Student: The target is a DUF5018 domain-containing protein from Sphingobacteriaceae, with this sequence: MKKIILLLLVCATLTYSCNKDAEIYPATNSSLAKISSFRLVTETGQNAAANVTIDAEKGTITVKANTGISLGRLFPSATVSEGAIVEPALGTYTDFSKPVVYTVIAGNRQDKKTWTVKVN

The starting design is an 87-residue minibinder: SKSFREALREAKNLLQQFVRRYGPDAYEELYRELLKIRQNGGKKGDAKAVIKILEKRLKDAEKNRKSPKDEDAIPALKLAIKLLKEA

The two are predicted to dock like this:
Amino acid sequence: MKKIILLLLVCATLTYSCNKDAEIYPATNSSLAKISSFRLVTETGQNAAANVTIDAEKGTITVKANTGISLGRLFPSATVSEGAIVEPALGTYTDFSKPVVYTVIAGNRQDKKTWTVKVN
Amino acid sequence: SKSFREALREAKNLLQQFVRRYGPDAYEELYRELLKIRQNGGKKGDAKAVIKILEKRLKDAEKNRKSPKDEDAIPALKLAIKLLKEA
Repeated sequence: MKKIILLLLVCATLTYSCNKDAEIYPATNSSLAKISSFRLVTETGQNAAANVTIDAEKGTITVKANTGISLGRLFPSATVSEGAIVEPALGTYTDFSKPVVYTVIAGNRQDKKTWTVKVN
Repeated sequence: SKSFREALREAKNLLQQFVRRYGPDAYEELYRELLKIRQNGGKKGDAKAVIKILEKRLKDAEKNRKSPKDEDAIPALKLAIKLLKEA
């Protein structure tokens, strides 16, 4: 009985969080899953990117890092299509020493596009 | 140059992704202000209230650097403030 109560409490908190997300990020009719700009910032707030190339056809983002920038802990942000969301979330320190893959989920929550970020 | 609407969208996406990761309760006041701006089409004048809230939240986060939420919140808040001010 106590184990069942604990399980129900955990489930309730998860459903509450999901409902609040839907309230704030409602689905739309848009099929667009584009990244139109991409930014990398260091721990000291410096722009890490000397150049950013976005190839929407291939779903690739190629970043040339500034000289001397460590790639293991960079802070990404992006402009995506209206109503779209990104998995995994941006806005957290990420290791870009190897390619990183993001899935952009369109406003319609059906259309998705993978985007690969490579930092050189 | 970047338009104000693009700056607002990037700031919103940045904070939306942060809250999606850590839950909306941590930044509920900010989220509701961003929702109002989104619903009203977004204007430069509307950003003033958001910037004030972000600056207050940044000050609080800098005092309390004890959790992963604060660690990611500081750069997110700084970047969002920068984007909104520069647009």

What site does it cover?

Tutor: A patch of strands and loops, plus a short helical stretch. The target offers side chains for packing, such as Ile24, Tyr25, Phe75 and Tyr93, among charged ones, such as Arg39, Arg73, Glu82 and Glu87. The binder faces them with helices 1, 2 and 4. All the structures and outcomes we discuss are computed predictions, with no experiment behind them.

Student: Each mutant is built on the running best and compared with it, beginning with the starting design. What does Asp25Glu + Ala76Asn do?

Tutor: It is predicted to diminish binding. On helix 4, Asn76 keeps alanine's contact with target Phe75 and adds a hydrogen bond to the backbone of target Gly91. However, Glu25, in a binder loop, loses aspartate's salt bridge to target Lys20. That loss may outweigh the gain, though the paired mutations leave the cause open.

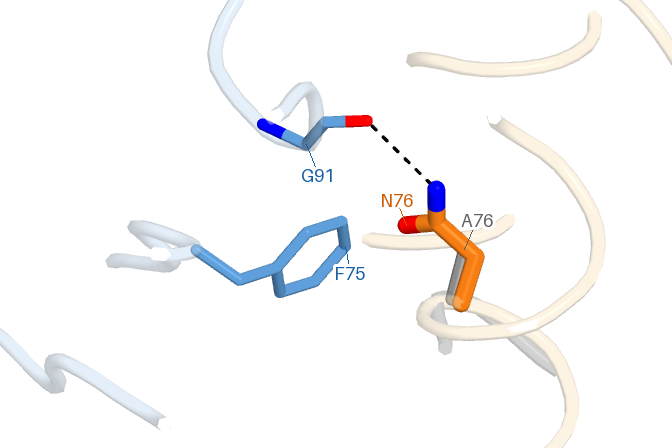
Ala76Asn beside target Phe75 and Gly91, with the old side chain gray, the new one orange and target residues blue. The close-ups each come from a single predicted structure, whose polar contacts are dashed; only those that persist from model to model count as bonds in the text.

Student: What about Arg38Leu + Asp72Met?

Tutor: Predicted affinity decreases sharply. Arg38 on helix 2 only grazes the target, whereas Asp72 on helix 4 hydrogen-bonds to target Thr92, a role methionine fills poorly. That is a plausible cause, but the mutant has no reliable pose to inspect.

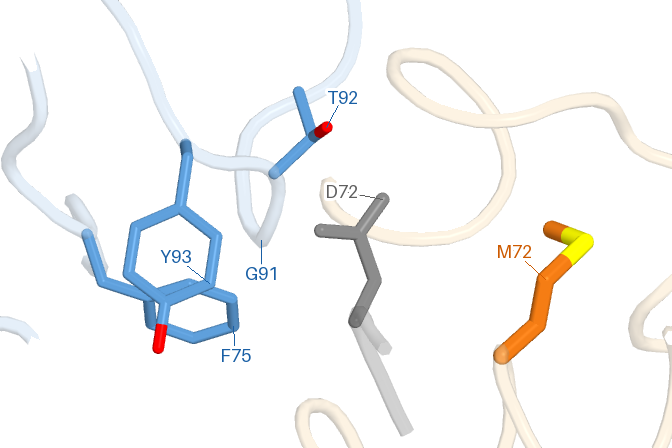
Asp72Met laid onto the earlier design's pose, near target Thr92 and Tyr93.

Student: And Glu10Ser + Asn13Tyr, both on helix 1?

Tutor: This mutant is inferior by the score, and its placement is uncertain. Glu10 forms a salt bridge with target Arg39 and a hydrogen bond with target Ser77; serine is uncharged and probably too short to replace it. Tyrosine also adds bulk where Asn13 just brushes the target strand around Thr79.

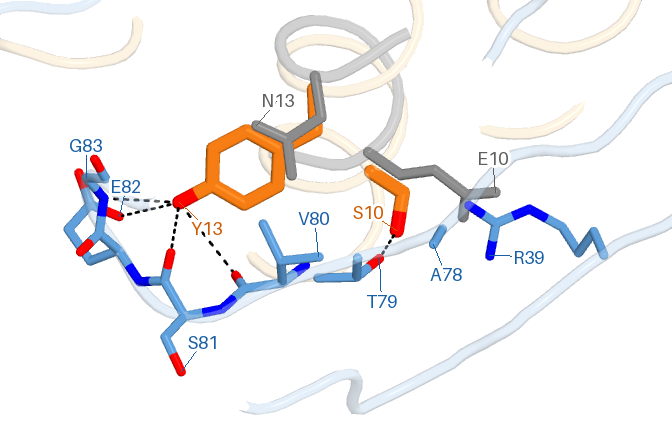
Glu10Ser + Asn13Tyr with target Arg39 and the stretch from Ala78 to Gly83.

Student: How does Glu10Leu + Leu14Val fare?

Tutor: It is far less likely to bind, by the model. Leucine cannot pair with the charge of target Arg39, and valine shortens the helix 1 side chain that rests against target Phe75. Either could matter, but no dependable pose emerges.

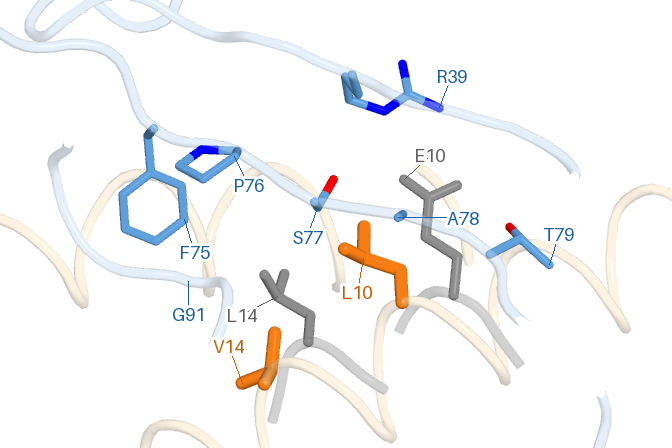
Glu10Leu + Leu14Val superimposed on the earlier pose, with target Arg39, Phe75 and Ser77.

Student: What happens with Gln16Arg + Arg38Val?

Tutor: The pair is expected to hurt. On helix 1, Arg16 preserves glutamine's packing and backbone hydrogen bond with target Tyr25, while Val38 gives up only glancing contacts. The cost may lie elsewhere: binder Arg9, Glu10 and Gln17 lose contacts with target Thr79, Ser77 and Val86, respectively.

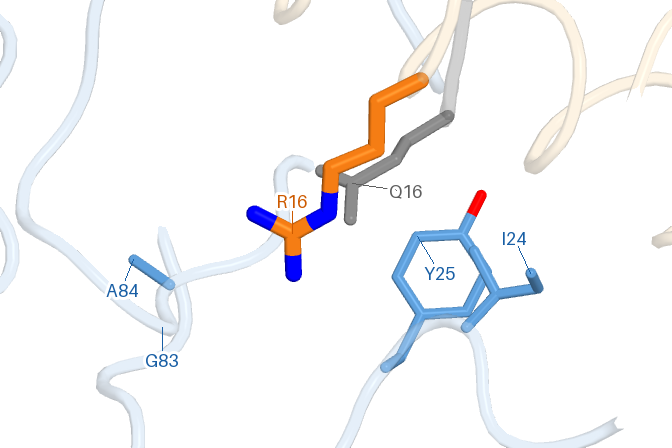
Gln16Arg beside target Ile24 and Tyr25.

Student: And Leu14Ser + Tyr31Gln?

Tutor: These are predicted to diminish binding greatly. In the running best, Leu14 leans on target Phe75, and Tyr31 on helix 2 meets target Ile24. Smaller, more polar replacements would presumably cover these hydrophobic side chains less well, although the mutant's position is unresolved.

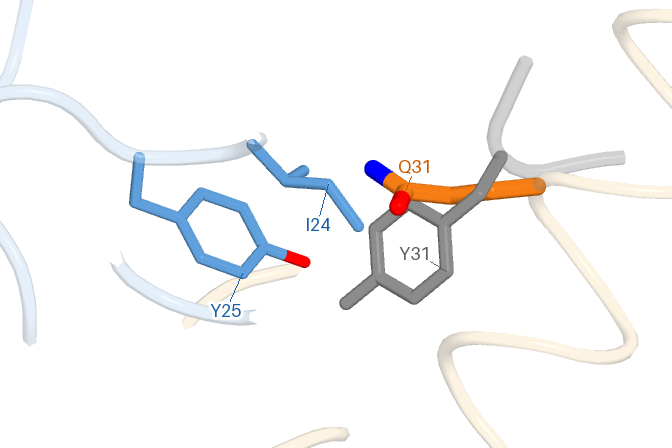
Tyr31Gln overlaid on the earlier pose, next to target Ile24 and Tyr25.

Student: What does Glu6Lys + Pro24Ile do?

Tutor: Predicted affinity decreases, and the bound arrangement becomes unclear. Glu6 on helix 1 has no stable contact to lose, while Pro24 sits against target Lys20. Proline restricts the backbone, so replacing it might loosen that binder loop, though the charge reversal could also contribute.

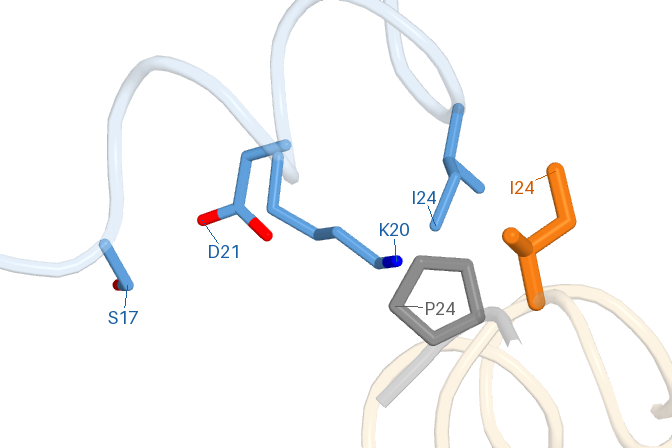
Pro24Ile with target Ser17, Lys20, Asp21 and Ile24.

Student: How about Asp72Ser + Leu79Phe, on helix 4?

Tutor: That mutant is far inferior by the score. Serine may not reach target Thr92 as aspartate does, and phenylalanine may be too bulky where Leu79 lies against target Arg39. Without a trustworthy pose, both remain inferences.

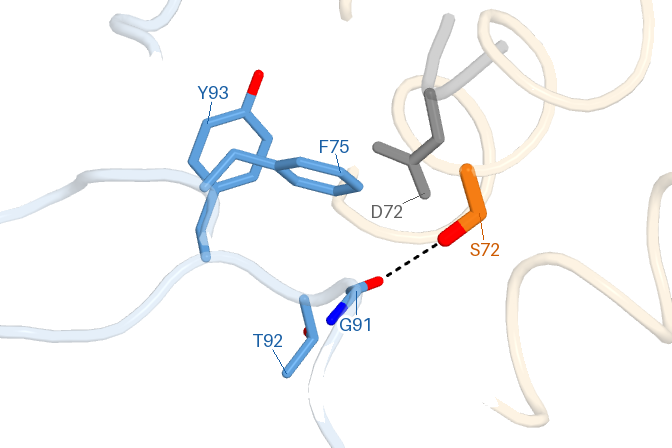
Asp72Ser near target Phe75, Thr92 and Tyr93.

Student: And Asn13Gln + Asp72Asn?

Tutor: They are expected to hurt badly, and the model cannot place the binder with confidence. Glutamine lengthens a side chain that hardly meets the target. Asparagine keeps roughly the shape of Asp72, by target Thr92, but removes its charge. Methionine, serine and asparagine there all accompany large setbacks, suggesting that aspartate itself matters, although none is tested alone.

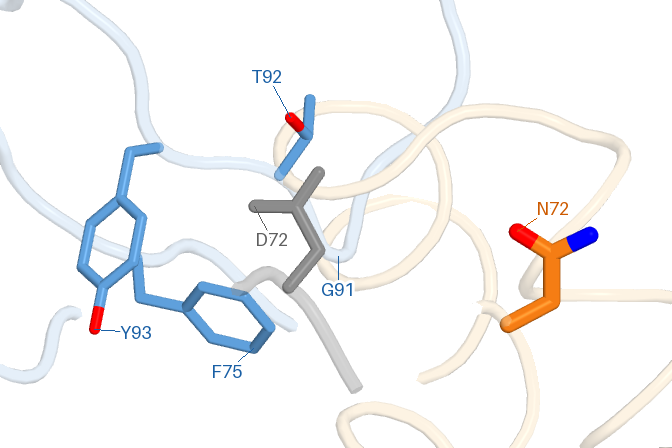
Asp72Asn placed on the earlier pose, beside target Gly91, Thr92 and Tyr93.

Student: What comes of Gln17Leu + Ala76Leu?

Tutor: Predicted affinity decreases steeply. Gln17 on helix 1 lies against target Val86 and Leu90, and Ala76 against target Phe75. Those partners are hydrophobic, yet the leucines yield no convincing pose. Perhaps position 17 needs a polar group near the target backbone, or position 76 lacks room.

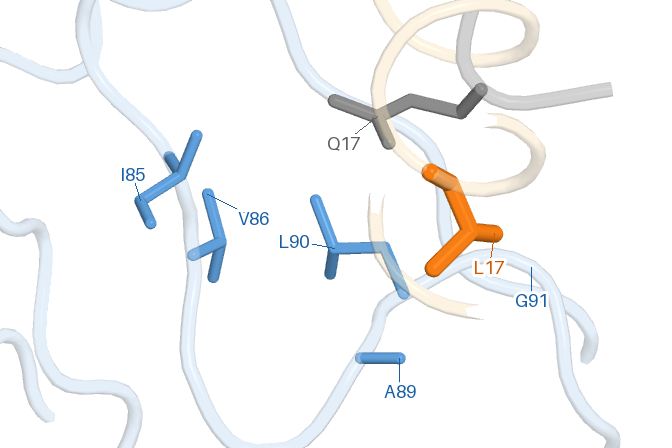
Gln17Leu among target Val86, Ala89 and Leu90.

Student: What about Arg20Asn + Pro75Trp?

Tutor: By the model, this mutant is much less likely to bind. Asparagine cannot reproduce the salt bridge from Arg20, on helix 1, to target Glu87. On helix 4, compact Pro75 nestles against target Phe75 and Tyr93, where tryptophan may not fit. The new contacts are too uncertain to describe.

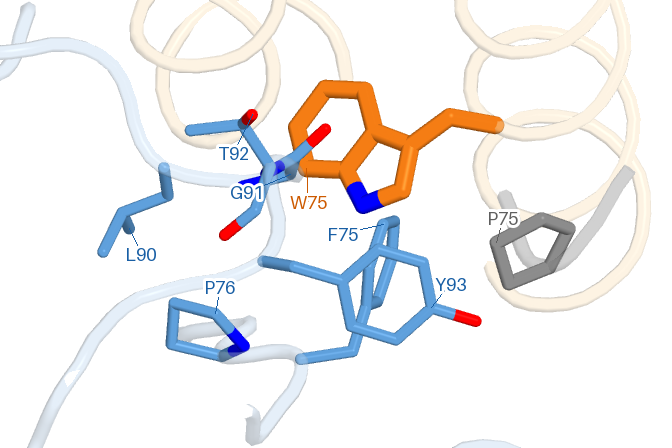
Pro75Trp laid onto the earlier pose, against target Phe75 and Tyr93.

Student: And Leu14Glu + Gln16Asp?

Tutor: The pair is predicted to diminish binding severely, with no settled pose. Glutamate would put a charge beside target Phe75, and aspartate shortens the side chain meeting target Tyr25. Together with the valine and serine mutants, this hints that position 14 prefers leucine's hydrophobic bulk.

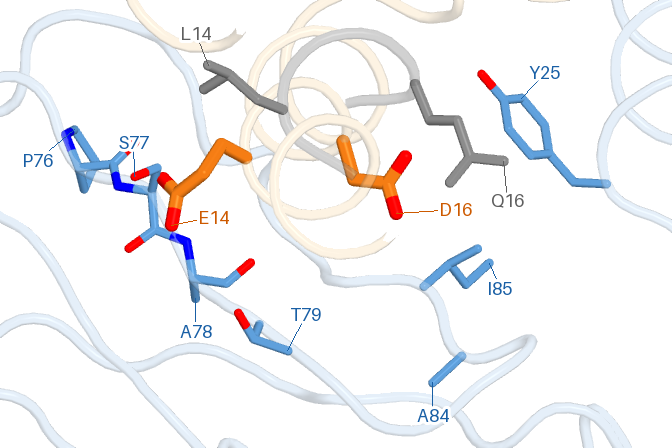
Leu14Glu + Gln16Asp overlaid on the earlier pose, with target Tyr25, Ser77 and Ile85.

Student: How does Gln16Glu + Glu28Ser compare?

Tutor: Predicted affinity is essentially unchanged, so the starting design remains the running best. Glu16 keeps the packing and backbone hydrogen bond with target Tyr25. Ser28 on helix 2 gives up glutamate's salt bridge to target Lys20, which suggests that bridge is dispensable, unless Glu16 compensates.

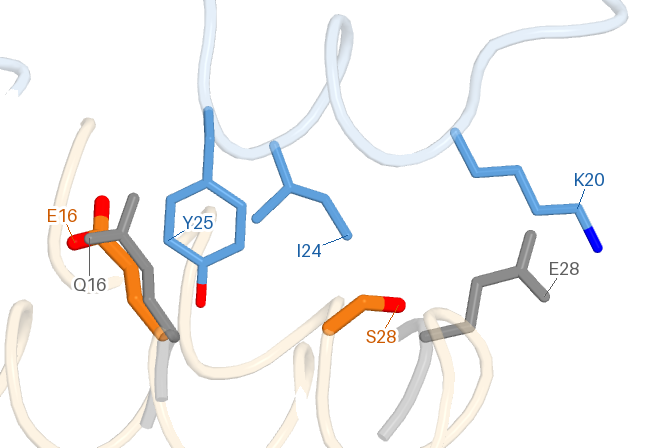
Gln16Glu + Glu28Ser with target Lys20, Ile24 and Tyr25.

Student: What about Lys12Ile + Ala76Thr?

Tutor: This pair is predicted to boost binding greatly, and the mutant becomes the running best. On helix 1, Lys12 only skims target Glu82, and Ile12 has no lasting contact. Thr76 lightly touches target Phe75 and Gly91, whereas alanine packs against that ring. Binder Arg21 gains a hydrogen bond to the backbone of target Ala89, but binder Leu14, Gln17 and Asp25 lose contacts with target Phe75, Val86 and Lys20, respectively. The contacts do not explain so large a gain, and neither mutation can take sole credit.

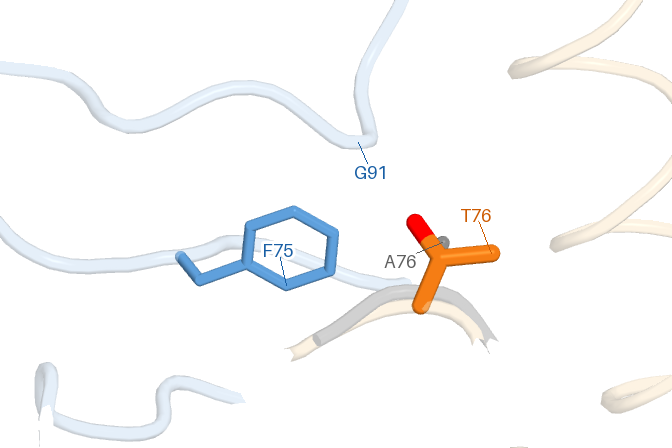
Ala76Thr beside target Phe75 and Gly91.

Student: On that background, what does Gln17Asn + Phe18His do?

Tutor: Predicted affinity increases, and both mutations join the running best. Gln17 has a backbone hydrogen bond with target Tyr25 at this stage. The shorter Asn17 instead bonds to the backbone of target Leu90, while still packing against that residue. This may seat helix 1 better. Neither Phe18 nor His18 steadily contacts the target, but an indirect contribution is possible.

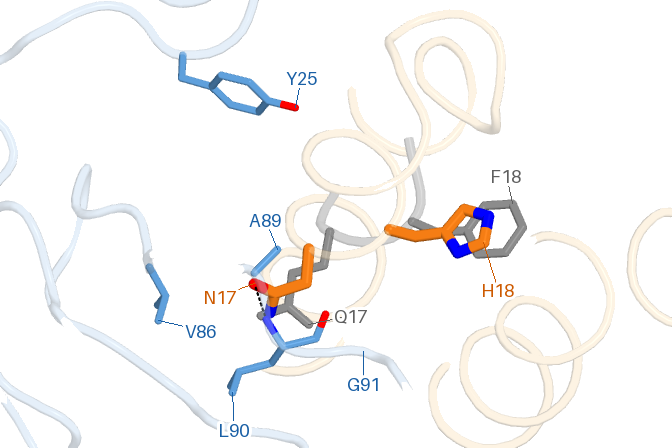
Gln17Asn + Phe18His near target Tyr25, Ala89 and Leu90.

Student: And Gln16Arg + Glu28Lys?

Tutor: The mutant is inferior by the score and is not kept. Arg16 retains target Tyr25 and adds packing and a hydrogen bond to the backbone at target Ile24. Lys28 trades glutamate's contact with target Ile24 for a salt bridge to target Glu23. Meanwhile, binder Glu10, Asn13 and Arg20 lose hydrogen bonds with target Ser77, Val80 and Tyr25, respectively. Both Arg16 mutants lose the bond to target Ser77, so this arginine may shift helix 1.

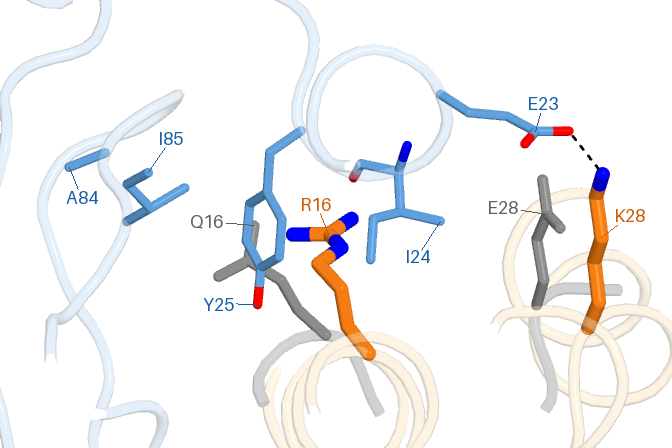
Gln16Arg + Glu28Lys with target Glu23, Ile24 and Tyr25.

Student: What happens with Glu10Met + Arg32Glu?

Tutor: It is expected to hurt substantially. Met10 merely brushes target Arg39 and Thr79, losing the salt bridge and the hydrogen bond to target Ser77. Glu32 on helix 2 gives up only faint contacts with target Glu23 and Ile24. Other losses include binder Arg9's salt bridge to target Glu82. Removing Glu10 seems the likelier cause, consistent with the serine and leucine mutants there.

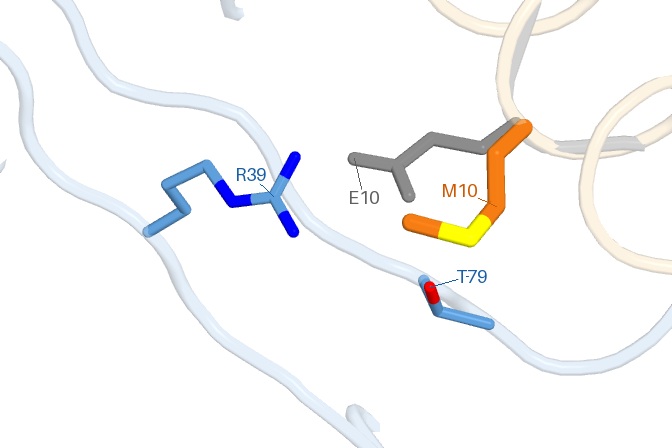
Glu10Met near target Arg39 and Thr79, with the old binder laid onto the new pose.

Student: Which design is best overall?

Tutor: The one carrying Lys12Ile + Gln17Asn + Phe18His + Ala76Thr. It is far superior to the start by the score, and its interface is confidently predicted. Its sequence is: SKSFREALREAINLLQNHVRRYGPDAYEELYRELLKIRQNGGKKGDAKAVIKILEKRLKDAEKNRKSPKDEDAIPTLKLAIKLLKEA

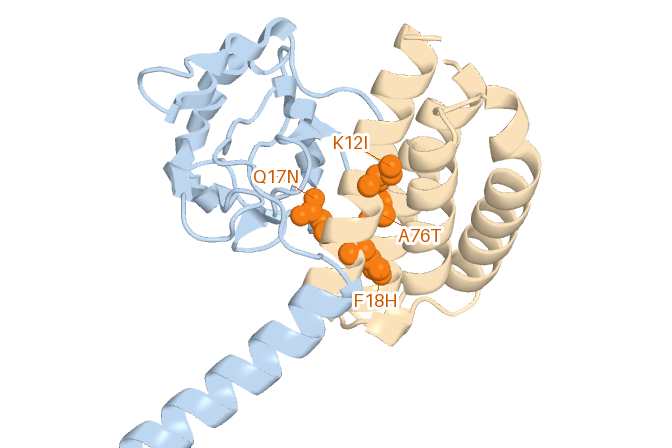
The whole final complex, with the target pale blue, the binder pale orange and side chains that differ from the start as orange spheres.

Student: So what does this target want from a binder?

Tutor: The predictions favor matched charges along helix 1: binder Arg9, Glu10 and Arg20 opposite target Glu82, Arg39 and Glu87, respectively. Binder Asn13, Asn17 and Arg21 supply hydrogen bonds to the target backbone, and Leu14 supplies hydrophobic bulk. On helix 2, aromatic Tyr31 covers target Ile24 and Tyr25, while Arg38 pairs with target Glu82. On helix 4, the favored arrangement has acidic Glu71 at target Arg73, Asp72 bonding to target Thr92 and Tyr93, and compact Pro75 against the aromatic rings.

They also favor keeping Ile12 with Thr76, and Asn17 with His18, since those gains come as pairs. They weigh against replacing binder Glu10, Leu14 or Asp72, placing arginine at 16, or putting large hydrophobic side chains at 75 or 76. Every mutant changes two residues, so each single-position preference remains an inference.